The target is an ASCH domain-containing protein from Rhizobiaceae, or possibly one domain of that protein. Its binding site spans strand, loop and helix, and offers a mixture of exposed backbone, charged side chains and aromatic rings.

Target sequence: MTQEIGLAEQFIPLINAGVKTATVRMGRRRYEIGPAELVTRKTRIPIMIEHVSFRQFSELTEQDAKLDGFAHRDELLQTLQTFYPSIELSSPVTIVRFIRV

The starting design is a helical minibinder of 71 residues: SSPESRRQAARLAKVFFDGDEKALEDFLMAYKRGKISSATLEMMAEELGMSREELDRLMNEMVREVERRRR

Computed backbone of the complex, before any changes:
């Protein structure tokens, strides 16, 4: 069974261009190094997970945002706050680094 | 709820929350309280391939389901 990671359709061009090579998830989530799929409404994109790290929400950086496909840290943080209204500065987040296969 | 509505709810949960049911429920409560911007809702509707009106109907149905489970 292959790991699945949800993906919004708007990010597909960034995946294809090699701009988005990470995704940030709320919580300390378990992902295994190896094969996975990014799953959108319409398609599945095979990837290889190469690294998983954990940070506090407040520790996310400009580089984290850029690898996730945002222009600025503020945009990444605002997006997380929108979907996770109870998020706090110390809330754990998981950063998954991947390559397209 | 209809089978179509259940499929749409599952898709919303997967695309935006990657199956985190607690996060989805908290988001739905924020939606009910009017705390989710129109711009965010328009983007979500587009990502799910539905109209904003269809999204609002789906979201309200999902809110009612959460409230029913919480008594």
């Amino acid at each position: 069974m292959t790991q699945e990671i949800g993906l919004a359709e708007q990010f597909i061009p960034l995946i294809n261009a090699g701009v988005k090579t990470a995704t940030v998830r709320m919580g300390r989530r378990r992902y295994e190094i190896g094969p996975a799929e990014l799953v959108t409404r319409k398609t599945r994109i095979p990837i290889m997970i190469e690294h998983v790290s954990f940070r506090q929400f407040s520790e996310l950086t400009e580089q984290d945002a850029k690898l996730d496909g945002f222009a600025h840290r503020d945009e990444l943080l605002q997006t997380l706050q929108t979907f996770y209204p109870s998020i706090e500065l110390s809330s754990p987040v998981t950063i998954v680094r991947f390559i397209r296969v | 709820s209809s089978p179509e509505s259940r499929r749409q709810a599952a898709r919303l949960a997967k695309v935006f929350f990657d199956g985190d049911e607690k996060a989805l429920e908290d988001f739905l409560m924020a939606y009910k309280r009017g705390k989710i911007s129109s711009a965010t809702l328009e983007m979500m509707a587009e990502e799910l391939g539905m109209s904003r009106e269809e999204l609002d109907r789906l979201m309200n149905e999902m809110v009612r389901e959460v409230e029913r489970r919480r008594r």

All structures and outcomes here are computed predictions, untested by experiment. Each trial makes replacements in the template, the best design so far, and is judged against it.

## Trial 1: positions 17 and 46

The first variant is F17→D/E46→K. In the binder's first helix, F17 rests against the target's F83 and Y84, while E46, in the third helix, only grazes the target's R41. Put simply, the pair is predicted to make the binder stick much less tightly. No reliable complex emerges. Aspartate probably cannot stand in for a ring among aromatic residues, and lysine may repel R41, but the two effects cannot be separated.

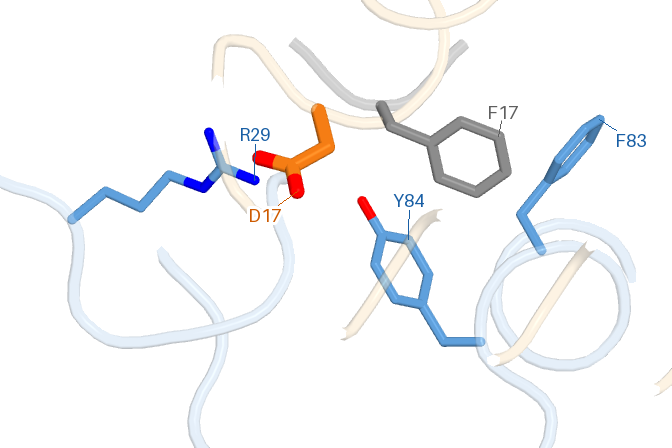
F17→D, laid onto the template's pose near the target's R29, F83 and Y84, with the old side chain gray, the new one orange and target residues blue. Each close-up shows one of several predicted models, with close polar atoms joined by dashes; the text goes by what most predictions agree on, which may be fewer bonds.

## Trial 2: positions 14 and 26

In K14→S/D26→E, the first-helix lysine being replaced lies against the target's E4 and forms a salt bridge with it. D26, in the second helix, brushes the target's P85 and S86. These replacements yield a far looser binder in the prediction, with no dependable placement. Serine is short and uncharged, so losing the salt bridge is a plausible cause, although the longer acid at 26 may contribute.

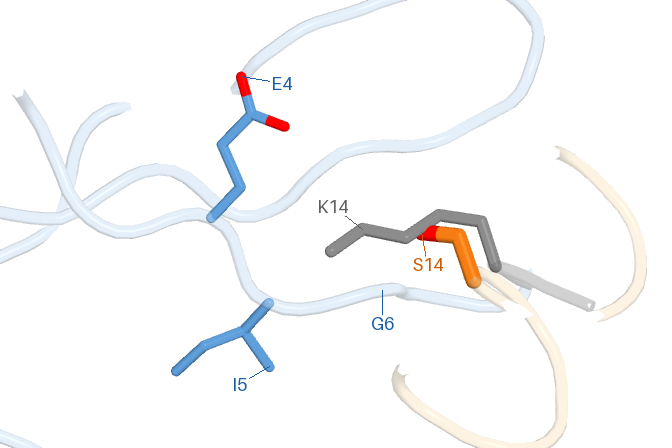
K14→S beside the target's E4, I5 and G6.

## Trial 3: positions 17 and 27

F17→Y/F27→L alters two binder rings that meet the target's F83; F17 also touches Y84. The computed outcome, relative to the template, is a large loss, and the binding geometry becomes uncertain. Both replacements look conservative, but tyrosine adds a hydroxyl that needs room and a partner, and leucine gives up a flat face. Either could disturb a close aromatic fit.

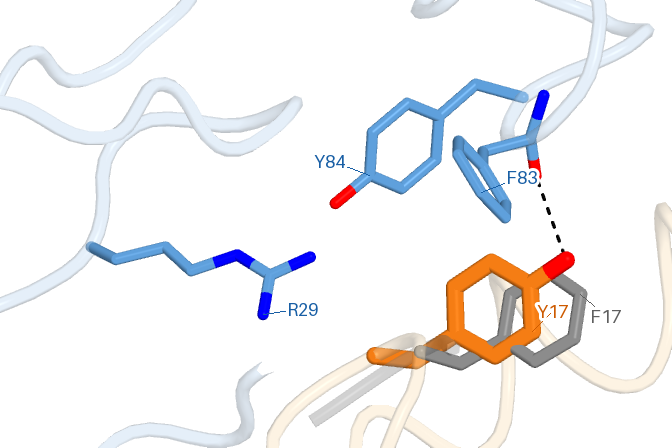
F17→Y with the target's R29, F83 and Y84.

## Trial 4: position 47

E47→H replaces a third-helix glutamate that lies along the target's A8, E9 and Q10 and hydrogen bonds to the backbone of E9 and Q10. Its own backbone bonds to the target's R41. Should this replacement be made, recognition is expected to deteriorate sharply. The variant finds no convincing position on the target. A bulky, rigid imidazole probably cannot present a hydrogen bond acceptor where the backbone needs one.

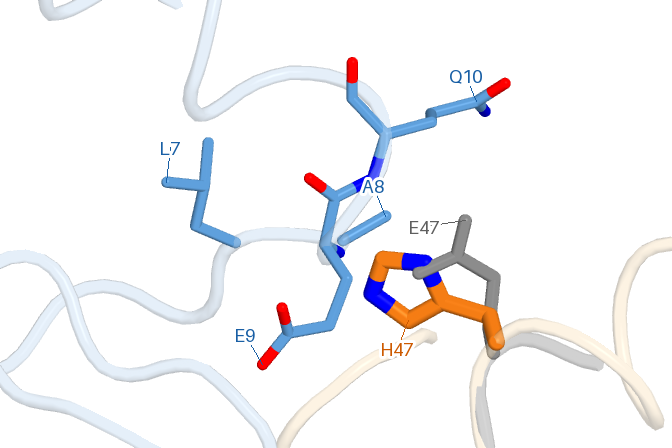
E47→H, laid onto the template's pose, near the target's L7, A8, E9 and Q10.

## Trial 5: positions 46 and 47

E46→D/E47→N shortens both the glutamate that grazes the target's R41 and the one that bonds to the backbone of the target's E9 and Q10. The pair makes the binder stick more tightly in the model, and it becomes the template.

N47 keeps the contact with A8, the bond to the E9 backbone and its own backbone bond to R41, but lets go of Q10. D46 has no lasting target contact, and the binder's A30 now meets the target's P85. A small amide may preserve the backbone bond, as histidine apparently cannot, while removing a negative charge near E9. Neither replacement is tested alone, so the credit belongs to the pair.

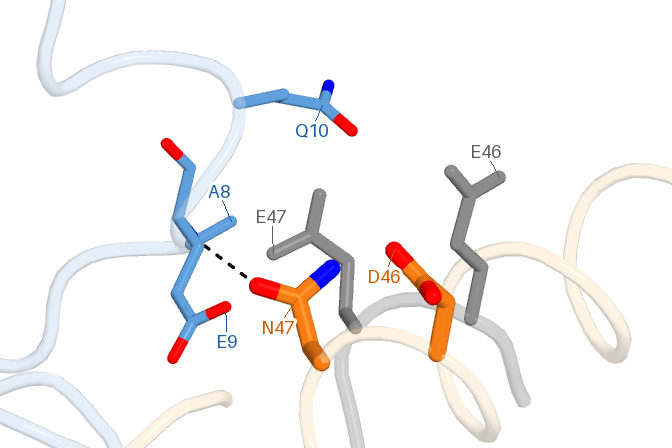
E46→D/E47→N with the target's A8, E9 and Q10.

## Trial 6: position 20

D20→V changes an aspartate in the loop after the binder's first helix, where it forms a salt bridge with the target's R29. Applied to the template, it yields a much weaker predicted binder, with no trustworthy bound structure. Here a single replacement is responsible. Valine cannot pair with arginine, and its branched shape may also suit the loop poorly.

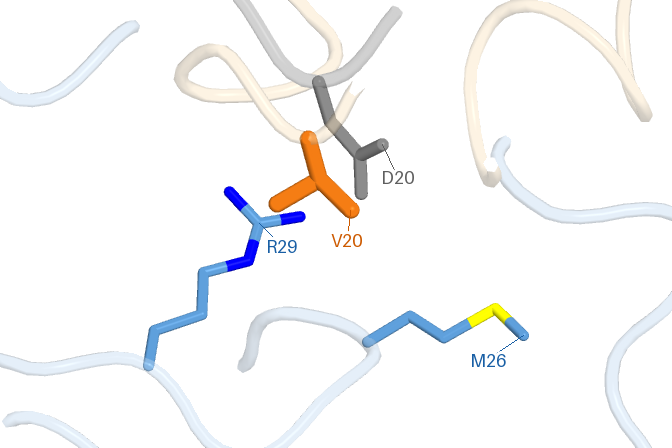
D20→V near the target's M26 and R29.

## Trial 7: positions 20 and 30

D20→N/A30→I again changes the partner of the target's R29, along with the second-helix alanine that touches the target's P85. The predicted binding outcome is a heavy loss, and the complex is poorly defined. Asparagine keeps the shape of aspartate without its charge, which suggests that the charge matters. However, isoleucine could also crowd P85.

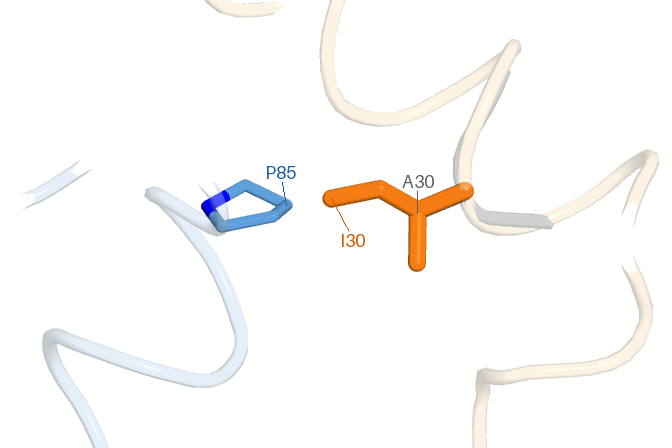
A30→I, laid onto the template's pose beside the target's P85.

## Trial 8: positions 16 and 18

F16→Q/D18→W reaches two parts of the site. The binder's F16, in the first helix, contacts the target's F83. In this template the loop residue D18 touches the target's I5, hydrogen bonds to the G6 backbone and forms a salt bridge with R25. With both replaced, modelled recognition deteriorates greatly and no clear docking remains. Glutamine puts a polar group against a ring, while tryptophan puts a large ring where a small acid fitted. Either mismatch might suffice.

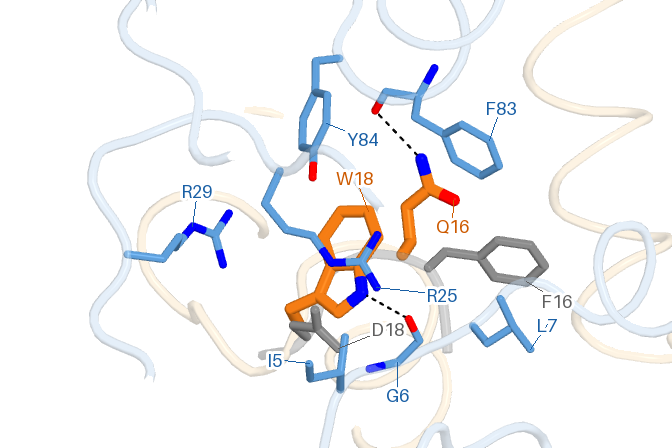
F16→Q/D18→W among the target's I5, G6, R25, R29, F83 and Y84.

## Trial 9: positions 18 and 20

D18→E/D20→E lengthens both loop acids, which pair with the target's R25 and R29 respectively. In short, the binder is predicted to hold on far less tightly, and it cannot be placed with confidence. Since both charges are retained, geometry is the likely problem. An extra methylene could carry a carboxylate past its partner or break the bond from position 18 to the target's G6 backbone.

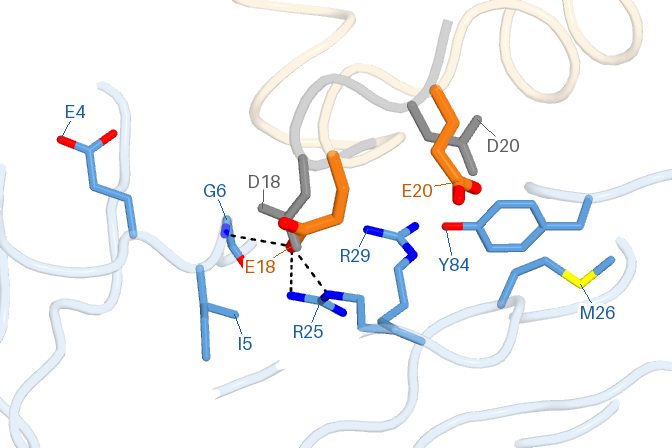
D18→E/D20→E near the target's I5, G6, R25 and R29.

## Trial 10: positions 20 and 30

D20→L/A30→S returns to the binder residues facing the target's R29 and P85. The replacements yield a much looser computed binder, without a credible bound arrangement. Leucine, like valine and asparagine, cannot make the salt bridge, which offers a common explanation for those losses. The effect of a serine hydroxyl beside P85 remains unresolved.

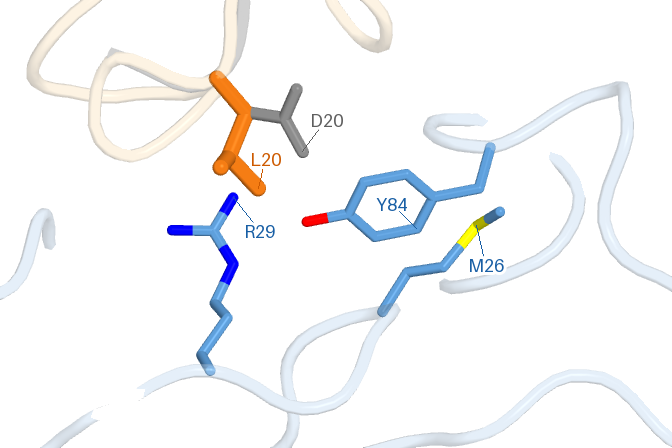
D20→L, laid onto the template's pose near the target's M26, R29 and Y84.

## Trial 11: position 15

V15→I adds one carbon to a first-helix side chain that, in this template, only skims the target's G6, L7, A8, V39, T40 and R41. The predicted outcome is a large gain, and the variant becomes the template.

I15 settles against the target's T40 and R41. Further contacts appear elsewhere, with the binder's D26, F27 and T40 meeting the target's P85, T82 and F83 respectively. Isoleucine probably fills space that valine leaves open, and the better fit may seat the other helices more closely.

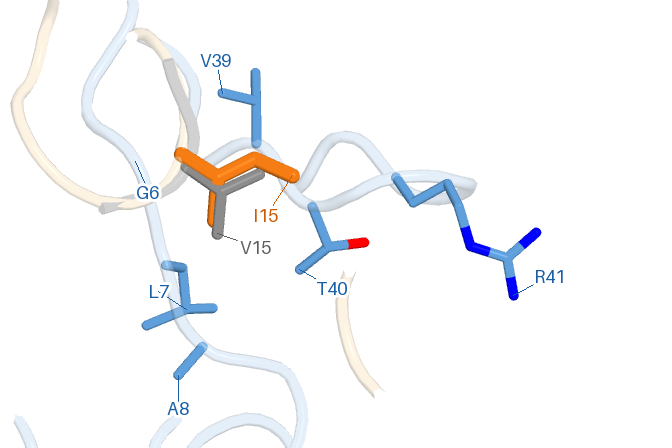
V15→I amid the target's G6, L7, A8, V39, T40 and R41.

## Trial 12: positions 23 and 27

A23→W/F27→N changes the second helix, where A23 sits against the target's Y84 and F27 covers the target's T82 and F83. Should both be replaced, recognition is expected to fall off steeply. No well-defined complex forms in the model. Tryptophan may be too large for the space beside Y84, and asparagine removes a broad nonpolar contact.

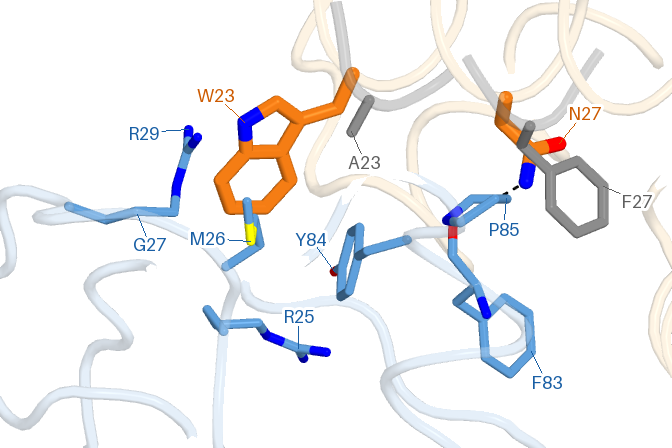
A23→W/F27→N with target residues including R29, F83, Y84 and P85.

## Trial 13: positions 16 and 48

In F16→I/L48→R, the binder's F16 starts out against the target's F83, and the third-helix L48 is just within reach of the target's R41. Put simply, the predicted grip becomes much weaker, with no reliable binding mode. Isoleucine is hydrophobic but lacks the ring's shape and reach, and the new arginine may repel R41. The trial does not distinguish these causes.

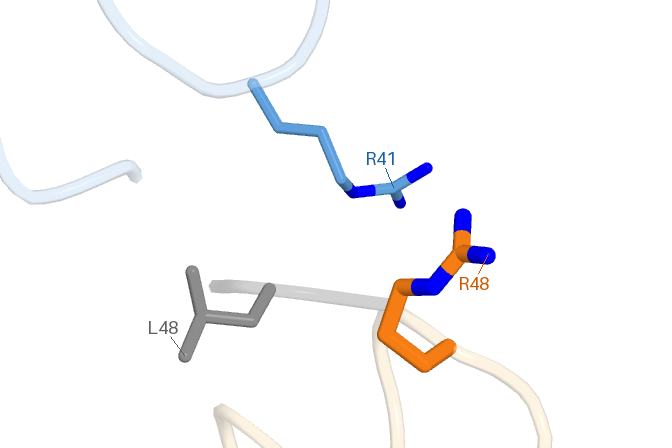
L48→R, laid onto the template's pose near the target's R41.

## Trial 14: positions 23 and 44

A23→L/M44→K replaces the alanine against the target's Y84 and a third-helix methionine against the target's F83. The pair yields a far looser binder by prediction, and its position is left uncertain. Leucine, like tryptophan, may overfill position 23. Lysine resembles methionine in length but brings a charge into the nonpolar cluster around F83.

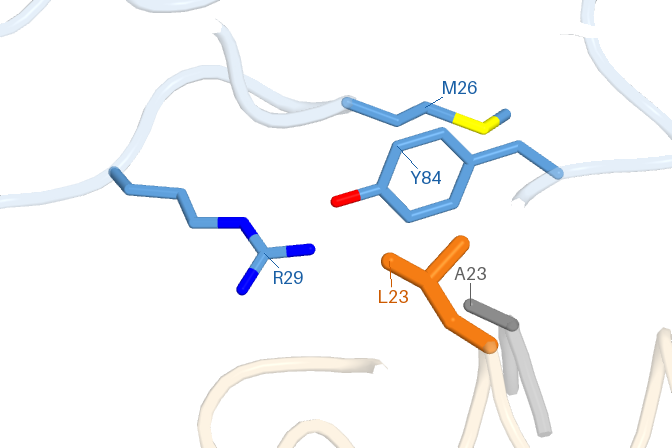
A23→L near the target's M26, R29 and Y84.

## Trial 15: positions 11 and 27

R11→M/F27→S involves a first-helix arginine that lies against the target's R41, positive charge near positive charge, and the ring that covers the target's T82 and F83. The computed outcome is a large loss.

M11 makes only glancing contact with R41, and S27 does no more with F83 and P85. A hydrogen bond from the binder's D26 to the target's S86 also disappears. Losing the ring seems the likelier cause, in keeping with the other variants at 27, although none isolates it.

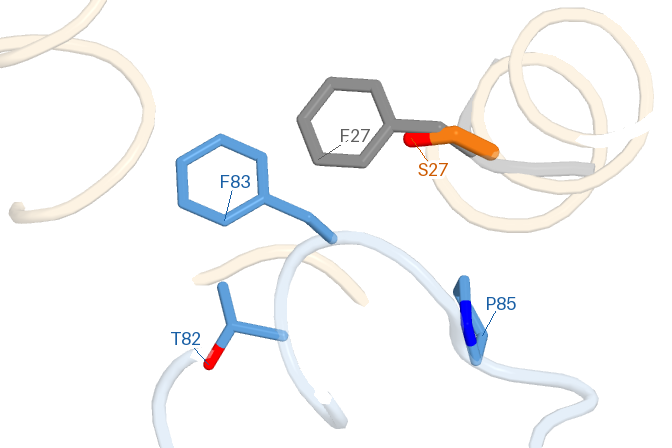
F27→S with the target's T82, F83 and P85.

## Trial 16: positions 15 and 16

I15→K/F16→I changes adjacent binder residues, the first nestled against the target's T40 and R41 and the second against its F83. With these replacements, predicted recognition deteriorates severely, and no convincing complex is found. Lysine exchanges a compact hydrophobic group for a positive charge near R41. Isoleucine at 16 has now appeared in two large losses, so it too is suspect.

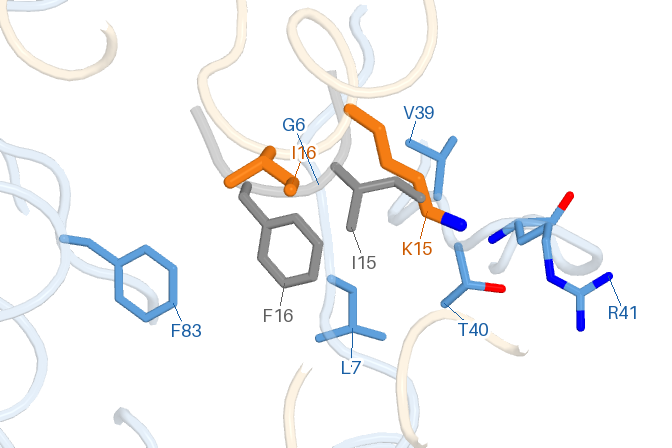
I15→K/F16→I, laid onto the template's pose near the target's V39, T40, R41 and F83.

## Trial 17: positions 11 and 42

R11→L/E42→N replaces the arginine beside the target's R41 and a third-helix glutamate with no persistent target contact. The binder is predicted to stick more tightly, and this variant becomes the template.

L11 keeps the contact with R41 without the opposing positive charge, while N42 stays clear of the target. Leucine plausibly fits against the arginine's hydrocarbon stem, which methionine only grazed in trial 15. An indirect contribution from N42 cannot be excluded.

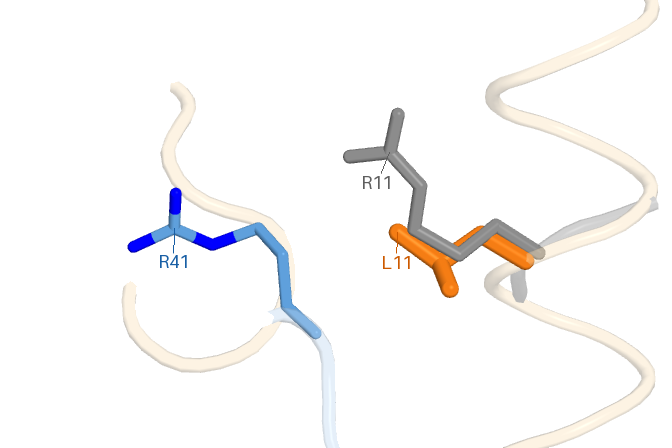
R11→L beside the target's R41.

## Trial 18: positions 11 and 15

L11→A/I15→V shortens both binder side chains that lean on the target's R41; I15 also meets the target's T40. The pair yields a looser predicted binder, so the template stands.

A11 no longer holds any steady contact, and V15 keeps T40 but loses its close fit to R41. Hydrogen bonds from the binder's F17 backbone to the target's R29, and from the binder's D18 to the target's Y31, are also lost. Removing charge at 11 thus seems insufficient without enough bulk at these positions to reach R41.

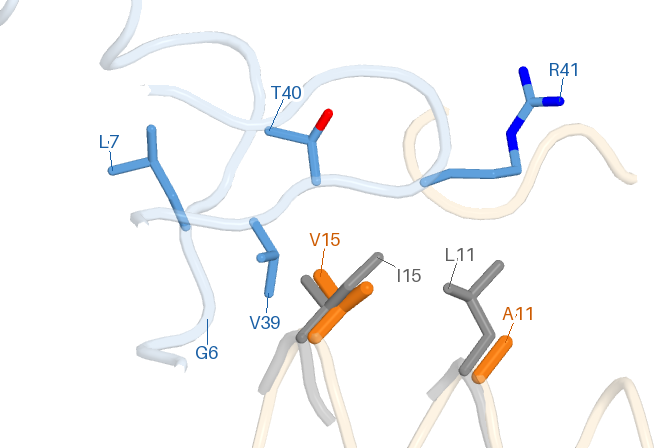
L11→A/I15→V near the target's G6, L7, V39, T40 and R41.

## The resulting design

The best design overall comes from trial 17 and carries R11→L/V15→I/E42→N/E46→D/E47→N. Its interface is modelled with confidence, and it is predicted to bind far better than the starting design.

Final sequence: SSPESRRQAALLAKIFFDGDEKALEDFLMAYKRGKISSATLNMMADNLGMSREELDRLMNEMVREVERRRR

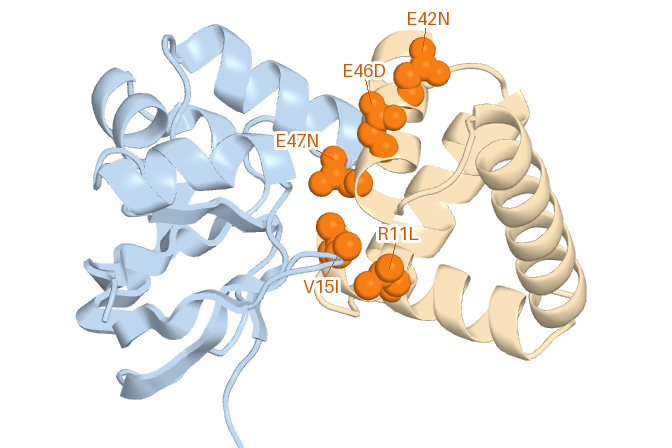
The final complex, with the target pale blue, the binder pale orange and side chains that differ from the start shown as orange spheres.

## What the target wants

The predictions favor a largely nonpolar enclosure for the target's F83, built from the binder's F16, F17, F27, T40, M43 and M44, with small alanines at 23 and 30 against the target's Y84 and P85. Variants that replace these rings, enlarge the alanines or put a charge at 44 all fare badly, though always with two replacements at once.

Around this core, the predictions favor precisely sized polar groups on the binder: K14 for the target's E4, D18 for its G6 backbone, R25 and Y31, D20 for its R29, and N47, tested together with D46, for its E9 backbone. They argue against removing the charge at 20, lengthening both loop acids or placing histidine at 47.

Finally, the target's R41 appears best met by medium-sized hydrophobic side chains, leucine at binder position 11 and especially isoleucine at 15. The predictions discourage shortening both of these or bringing positive charge close to that arginine.